The target is a GCN5 family acetyltransferase from an unclassified Curtobacterium, possibly just one domain of it.

Target sequence: MISAEPFDAPDAQRLRAAQRIEIDSTYGRDTEPGEKPTAESITAFFLARDAAGTPLGCGGLREIEDGIVEIKRMYVRSEARGIGVATAILRQLEESARELGSPAVVLETGTEQRRAIAFYEREGFTRIANFGPYRGAPLSVCYSKIL

Starting minibinder: EEEEEEESEENLTPEEREEKYLRIVKEVEEVESFEQLFALVMLEGEENGVDASKLKKFLQELKDYKEEKEGDPLEELKEMPREFFKRVLLDN

Backbone model:
Amino acid sequence: MISAEPFDAPDAQRLRAAQRIEIDSTYGRDTEPGEKPTAESITAFFLARDAAGTPLGCGGLREIEDGIVEIKRMYVRSEARGIGVATAILRQLEESARELGSPAVVLETGTEQRRAIAFYEREGFTRIANFGPYRGAPLSVCYSKIL
Amino acid sequence: EEEEEEESEENLTPEEREEKYLRIVKEVEEVESFEQLFALVMLEGEENGVDASKLKKFLQELKDYKEEKEGDPLEELKEMPREFFKRVLLDN
């Protein structure tokens, strides 16, 4: 089940912390370019939960500028991978982006995030030139999907 | 006094606008798929302050053209963004 939930709700905070731990363990420190998303900058945020209400994953949208949205904080717990949770969250993010009028969704991920890269490519995203704060960031790759 | 109080890069000289146009044209030439062309136009249009409604309308025109054509119309499609950004950056 996917539902809109506050970016700073307790379960959202725990999922985002888990994501940070996994990313930082790969790199040793926070290397994210640009400004980090906040509750105020996030336009939409969703959690996936199982039937018992256990949080499985999350993802959000941030508006880059007027009418163009970027996926941020896409994460699925390791024990919930391989069963369609990330796809379900992504479908919700795409629908929300359409409702906001964005012609496409864009995102950045790390060059070492091979699982994420494989996921986005499988879901129809295309590698694009790095944009905005990611220009010249050697550890960043950027993707887009037309809506 | 610092330029911080002036408008951002929208007050470019004609020479600066031409340099920007030529850079965008070069990037258009280098895309290898419709999806890359679409993202380039979207992101450059937004960065150069193109009205959101006008940009969305142009992006839809690109999609419509691609859908009408058989085969791979990418090279034909590239002329549309070149003309679009010429008007945005060089024309009135």

All structures and binding effects here are computed rather than measured, and could be mistaken.

## Round 1: G49K

Does G49K weaken the binder's hold on the target?

Prediction: Yes, greatly. The binder's Gly49 lies in a loop with no lasting target contact, yet with lysine there, no reliable complex emerges. Glycine can adopt backbone angles that other residues resist, and this loop may need them. The starting design remains the template, the best so far on which each round builds.

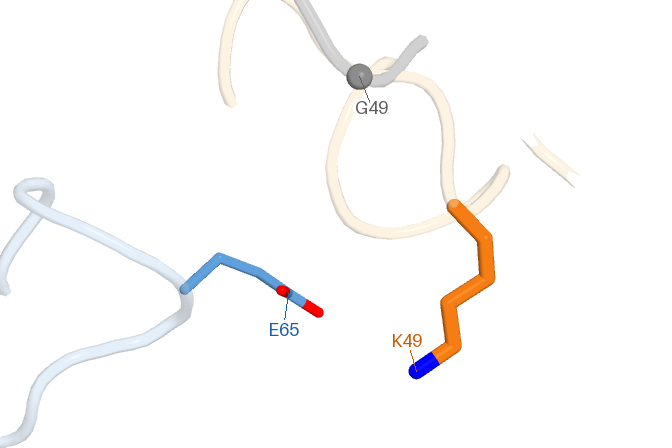
G49K overlaid on the template's pose near target Glu65, with the old side chain gray, the new one orange and target residues blue. In every panel, a dashed line is a polar contact in that particular model; a bond that most other predictions lack is treated as absent in the text.

## Round 2: F38L+M42V

Does F38L+M42V improve or worsen binding?

Prediction: It worsens it sharply, leaving the binding mode uncertain. In the template's second helix, Phe38 rests against target Pro103, Ala104 and Ile146, and Met42 against Ile68, Pro103 and Ala104. Smaller side chains probably underfill this hydrophobic patch, though the blame cannot be divided. Both are discarded.

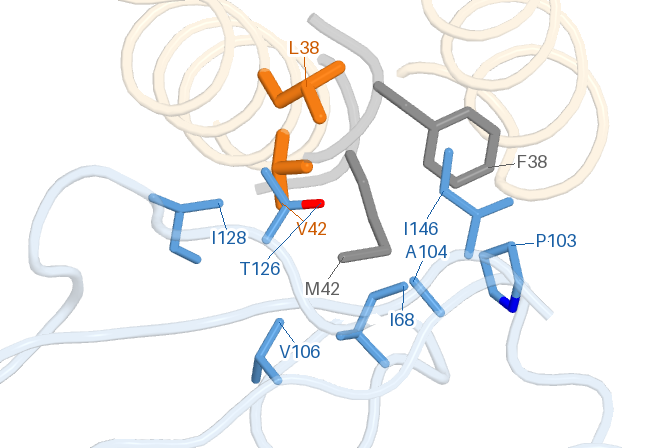
F38L+M42V beside target Ile68, Pro103, Ala104 and Ile146.

## Round 3: F38K

What does F38K mean for binding?

Prediction: Much weaker binding, with no dependable placement. Lysine replaces the ring that covers target Pro103, Ala104 and Ile146, and burying its charge among them would likely be costly. Phe38 stays.

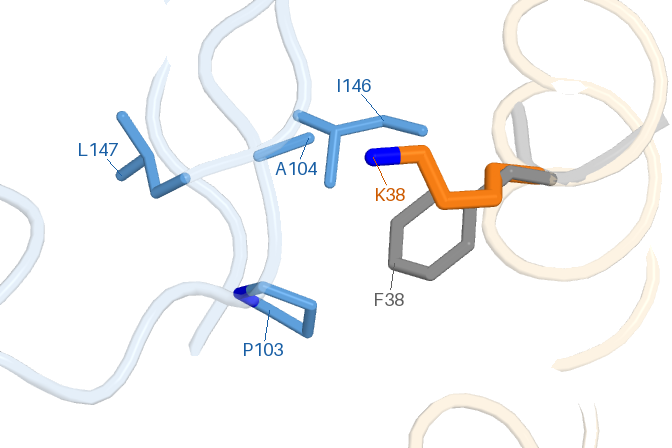
F38K overlaid on the template's pose near target Pro103, Ala104 and Ile146.

## Round 4: S33N+K63R

Does S33N+K63R loosen the binder's grip?

Prediction: No, the grip becomes firmer. Binder loop residue 33 only grazes target Thr126, before and after. In the third helix, Arg63 keeps Lys63's hydrogen bond to the backbone of target Leu147 but gives up its contact with Ile146. Meanwhile, the binder's Leu43 gains contact with target Val106. A slightly different seating may help, but neither mutation can be credited alone. Both enter the template.

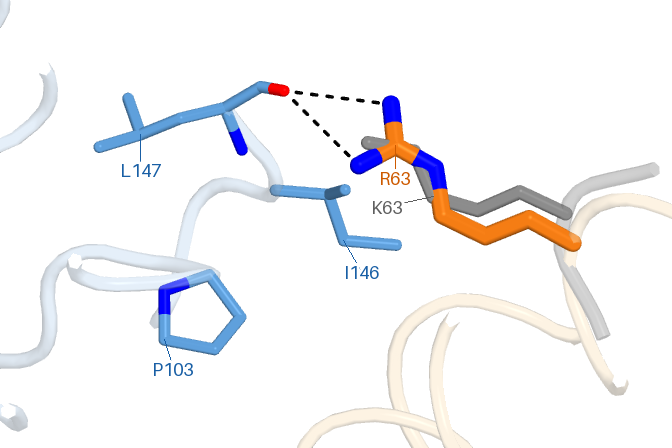
K63R beside target Pro103, Ile146 and Leu147.

## Round 5: E27K

Is binding better or worse with E27K?

Prediction: Worse. Neither side chain at this first-helix position touches the target consistently. Elsewhere, binder Arg63 picks up target Ile146, while binder Leu43 loses Val106. The charge reversal may be unfavorable near target Arg135, though no direct contact shows this. Glu27 is kept.

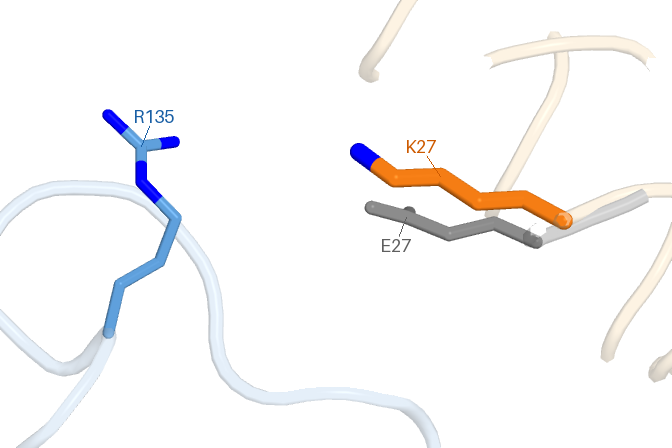
E27K near target Arg135.

## Round 6: G49K

What is the effect of G49K on the updated template?

Prediction: Greatly reduced binding again. Gly49 still has no stable target contact, and the lysine variant cannot be placed with confidence. The repeat fits a role in shaping the binder's loop, so glycine remains.

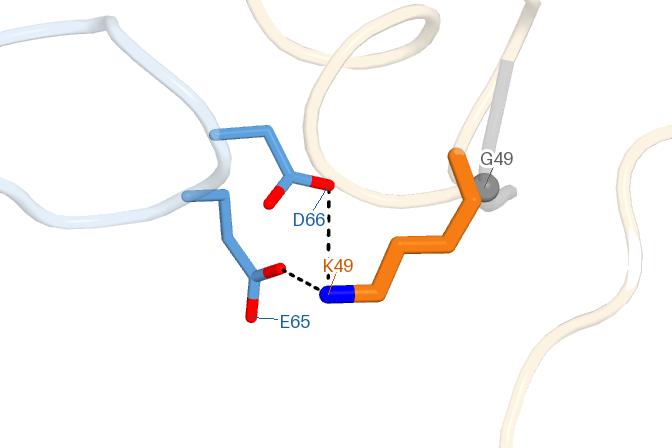
G49K near target Glu65 and Asp66.

## Round 7: L43W

Does L43W reduce how well the binder holds on?

Prediction: Yes, severely. Leu43, in the second helix, nestles against target Val106 and Phe131, whereas the tryptophan variant finds no convincing fit. Tryptophan is also hydrophobic, but probably too bulky here. The template keeps leucine.

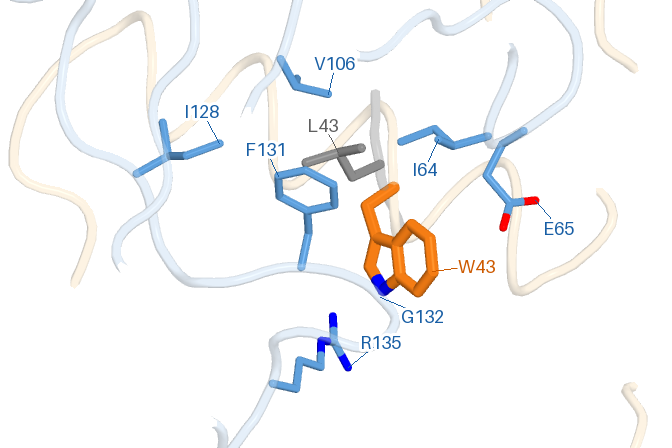
L43W among target Val106, Ile128 and Phe131.

## Round 8: K56Y

Does K56Y help or harm binding?

Prediction: It does considerable harm, and the complex becomes uncertain. From the third helix, Lys56 lies along target Pro103 and hydrogen-bonds to the backbone of Gly101. A rigid tyrosine ring probably cannot do both jobs as a flexible, amine-tipped chain does. Lys56 stays.

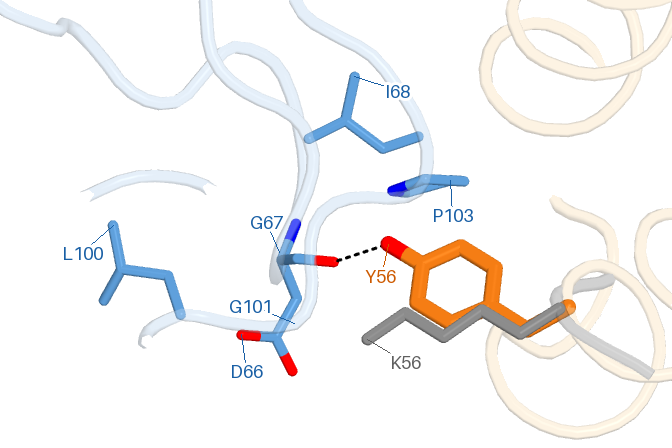
K56Y beside target Gly101 and Pro103.

## Round 9: G49K+D91L

How does G49K+D91L affect binding?

Prediction: Binding falls steeply, with no trustworthy arrangement. Neither the binder's Gly49 nor its fourth-helix Asp91 has a regular target partner. G49K alone is enough for such a loss, so little can be learned about D91L. Neither is kept.

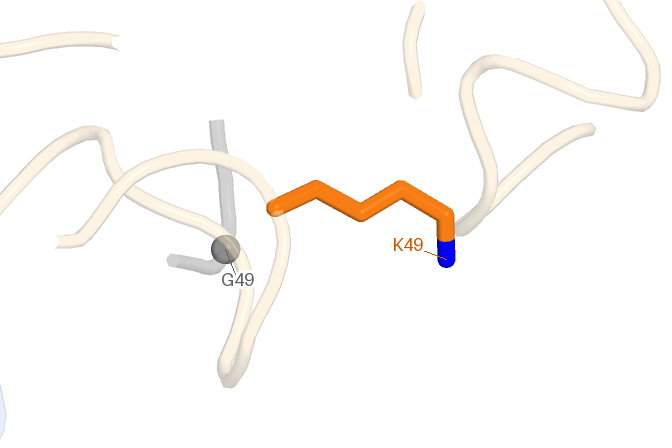
G49K overlaid on the template's pose, with no target residue close enough to draw.

## Round 10: E46N

Does E46N weaken the hold on the target?

Prediction: Yes, by a wide margin, and no reliable pose remains. In the second helix, Glu46 touches target Ile68 and Glu65, bringing like charges together. Asparagine removes that repulsion, but it favors helices poorly and may disturb this one. It is not adopted.

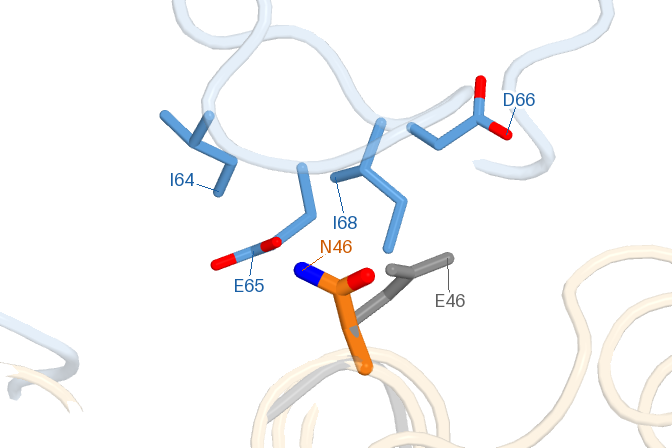
E46N overlaid on the template's pose near target Glu65 and Ile68.

## Round 11: E46A

Does E46A improve or worsen binding?

Prediction: It improves it. The binder's Ala46 still touches target Glu65, now without the repulsion, although it no longer reaches Ile68. Asparagine is also uncharged, so charge cannot be the whole story. Alanine probably succeeds by combining neutrality with small size and a strong helical preference. E46A joins the template.

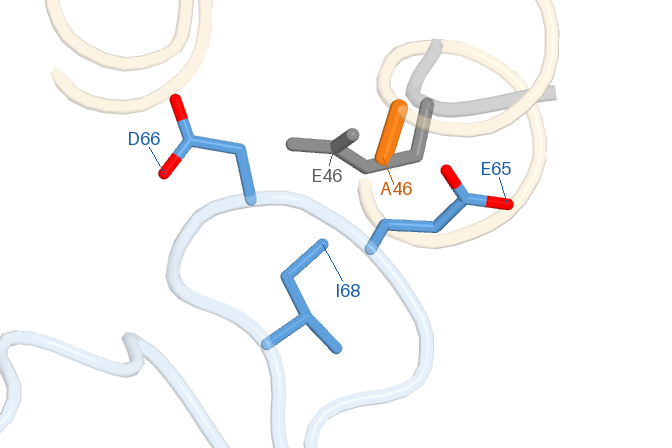
E46A beside target Glu65, Asp66 and Ile68.

## Round 12: G71E

What is the consequence of G71E for binding?

Prediction: Essentially unaltered binding. This binder loop position stays clear of the target with either residue. Unlike Gly49, this glycine appears replaceable, but the template keeps it for lack of any gain.

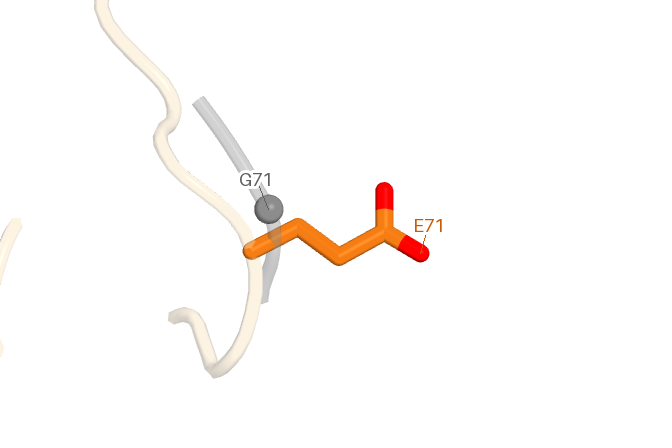
G71E, with no target residue nearby.

## Round 13: Y21L+K57R

Does Y21L+K57R loosen the hold?

Prediction: No, the hold is about the same. Binder positions 21, in the first helix, and 57, in the third, have no persistent target contact before or after, which fits the neutral result. Neither mutation is carried forward.

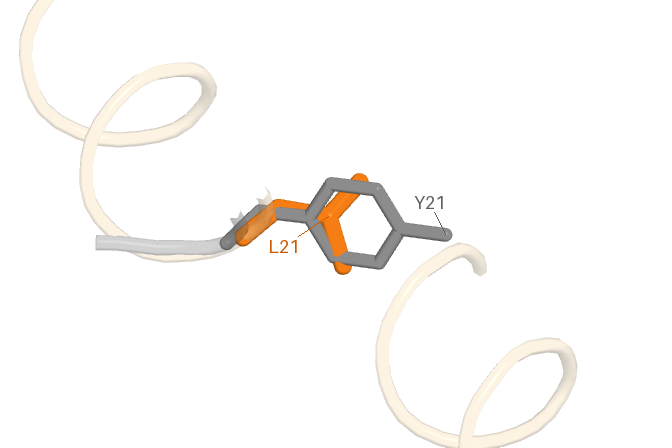
Y21L, with no target residue in range.

## Round 14: E44D

Is binding stronger or weaker with E44D?

Prediction: Far weaker. In the second helix, Asp44 preserves Glu44's salt bridge with target Arg135 and also presses against that residue. However, binder Lys56 loses contact with target Pro103, and binder Arg63 loses its hydrogen bond to Leu147. The shorter acid may shift the binder to reach Arg135, at the third helix's expense. Glu44 stays.

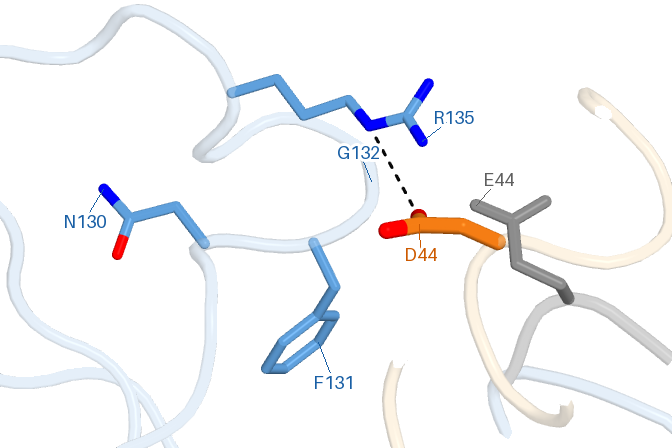
E44D beside target Phe131 and Arg135.

## Round 15: Q36L+F38V

What does Q36L+F38V do to binding?

Prediction: It reduces binding drastically, leaving no credible pose. In the template's second helix, Gln36 hydrogen-bonds to the backbone of target Arg127 and touches Ile128. A leucine side chain cannot form that bond, and valine would cover less of target Pro103, Ala104 and Ile146 than Phe38 does. Either could be responsible, and both are dropped.

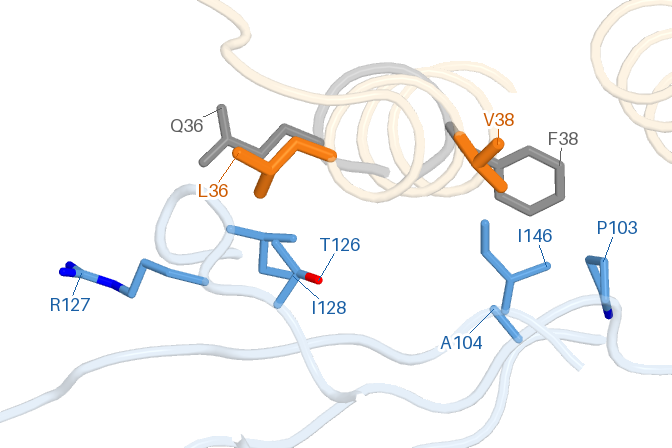
Q36L+F38V near target Pro103, Ala104, Arg127, Ile128 and Ile146.

## Round 16: K20R

Does K20R reduce the binder's grip?

Prediction: No, it is largely unaffected. The swap keeps a positive charge in the first helix, and neither residue engages the target. Binder Gln36 loses its contact with target Ile128, apparently at little cost. The template is unchanged.

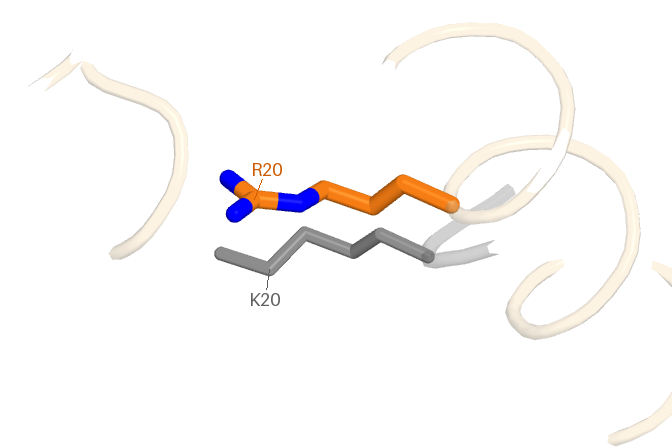
K20R, with no target residue close by.

## Round 17: E4S+A52V

Does E4S+A52V improve or worsen binding?

Prediction: Neither; it looks neutral. Binder loop position 4 has no steady target partner either way, and third-helix position 52 only brushes target Asp66 as alanine or valine. The pair is set aside.

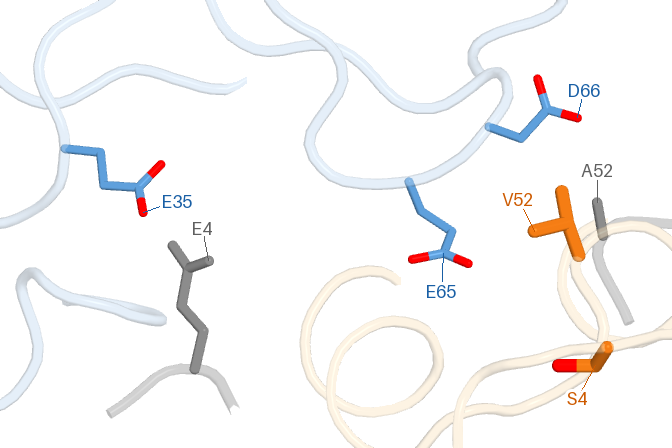
E4S+A52V, with target Glu35, Glu65 and Asp66 shown.

## Round 18: L12M

How does binding respond to L12M?

Prediction: It hardly changes. One hydrophobic residue replaces another in a binder loop, and neither makes lasting contact with the target. Leu12 remains.

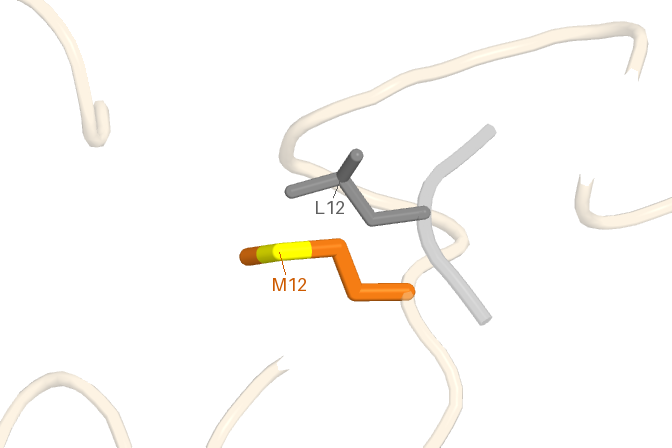
L12M, with no target residue near enough to show.

## Round 19: L43K+L59Y

Does L43K+L59Y weaken the hold?

Prediction: Yes, greatly, and the binder's placement becomes uncertain. In the template, Leu43 meets target Val106 and Phe131, while third-helix Leu59 meets Pro103. Lysine brings charge to a nonpolar site and tyrosine may crowd the proline, but their effects cannot be separated. Both leucines stay.

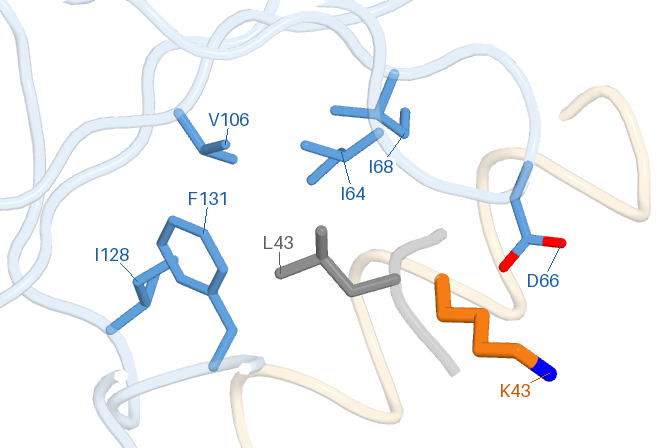
L43K among target Val106, Ile128 and Phe131.

## What the target wants

The best design carries S33N+K63R+E46A and is predicted to bind far better than the start, with a confidently modelled interface.

Final sequence: EEEEEEESEENLTPEEREEKYLRIVKEVEEVENFEQLFALVMLEGAENGVDASKLKKFLQELRDYKEEKEGDPLEELKEMPREFFKRVLLDN

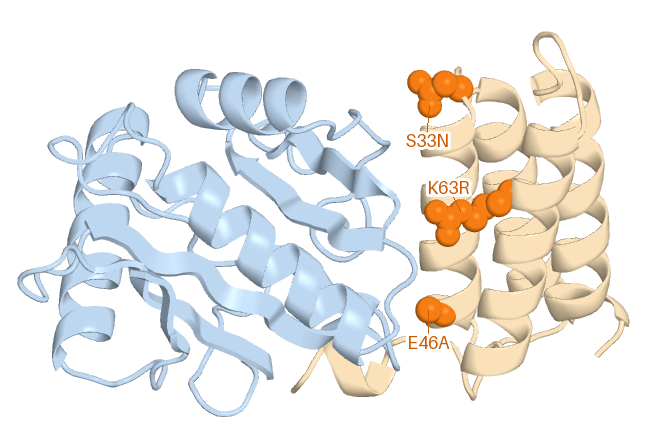
The final complex, with the target pale blue, the binder pale orange and the mutated side chains as orange spheres.

The predictions favor a closely fitted hydrophobic face on the binder's second helix. Phe38 and Met42 cover the target patch formed by Ile68, Pro103, Ala104 and Ile146, and a medium-sized Leu43 meets target Val106 and Phe131. Binder Phe34, Glu35, Ala39 and third-helix Leu59 extend the contact surface, though none is tested alone.

Around this face, they favor polar side chains with enough reach. Binder Glu44 and Glu47 pair with target Arg135, while binder Gln36, Lys56 and Arg63 hydrogen-bond to the target backbone at Arg127, Gly101 and Leu147, respectively. Opposite target Glu65, binder position 46 does best with small, neutral, helix-friendly alanine.

In the binder, the predictions argue against lysine or smaller residues at position 38, although the smaller ones appear only in pairs. They also disfavor tryptophan at 43, aspartate at 44, asparagine at 46 and tyrosine at 56. Most mutations outside the interface look neutral, but Gly49 and Glu27 are best preserved even though they lack steady target contacts.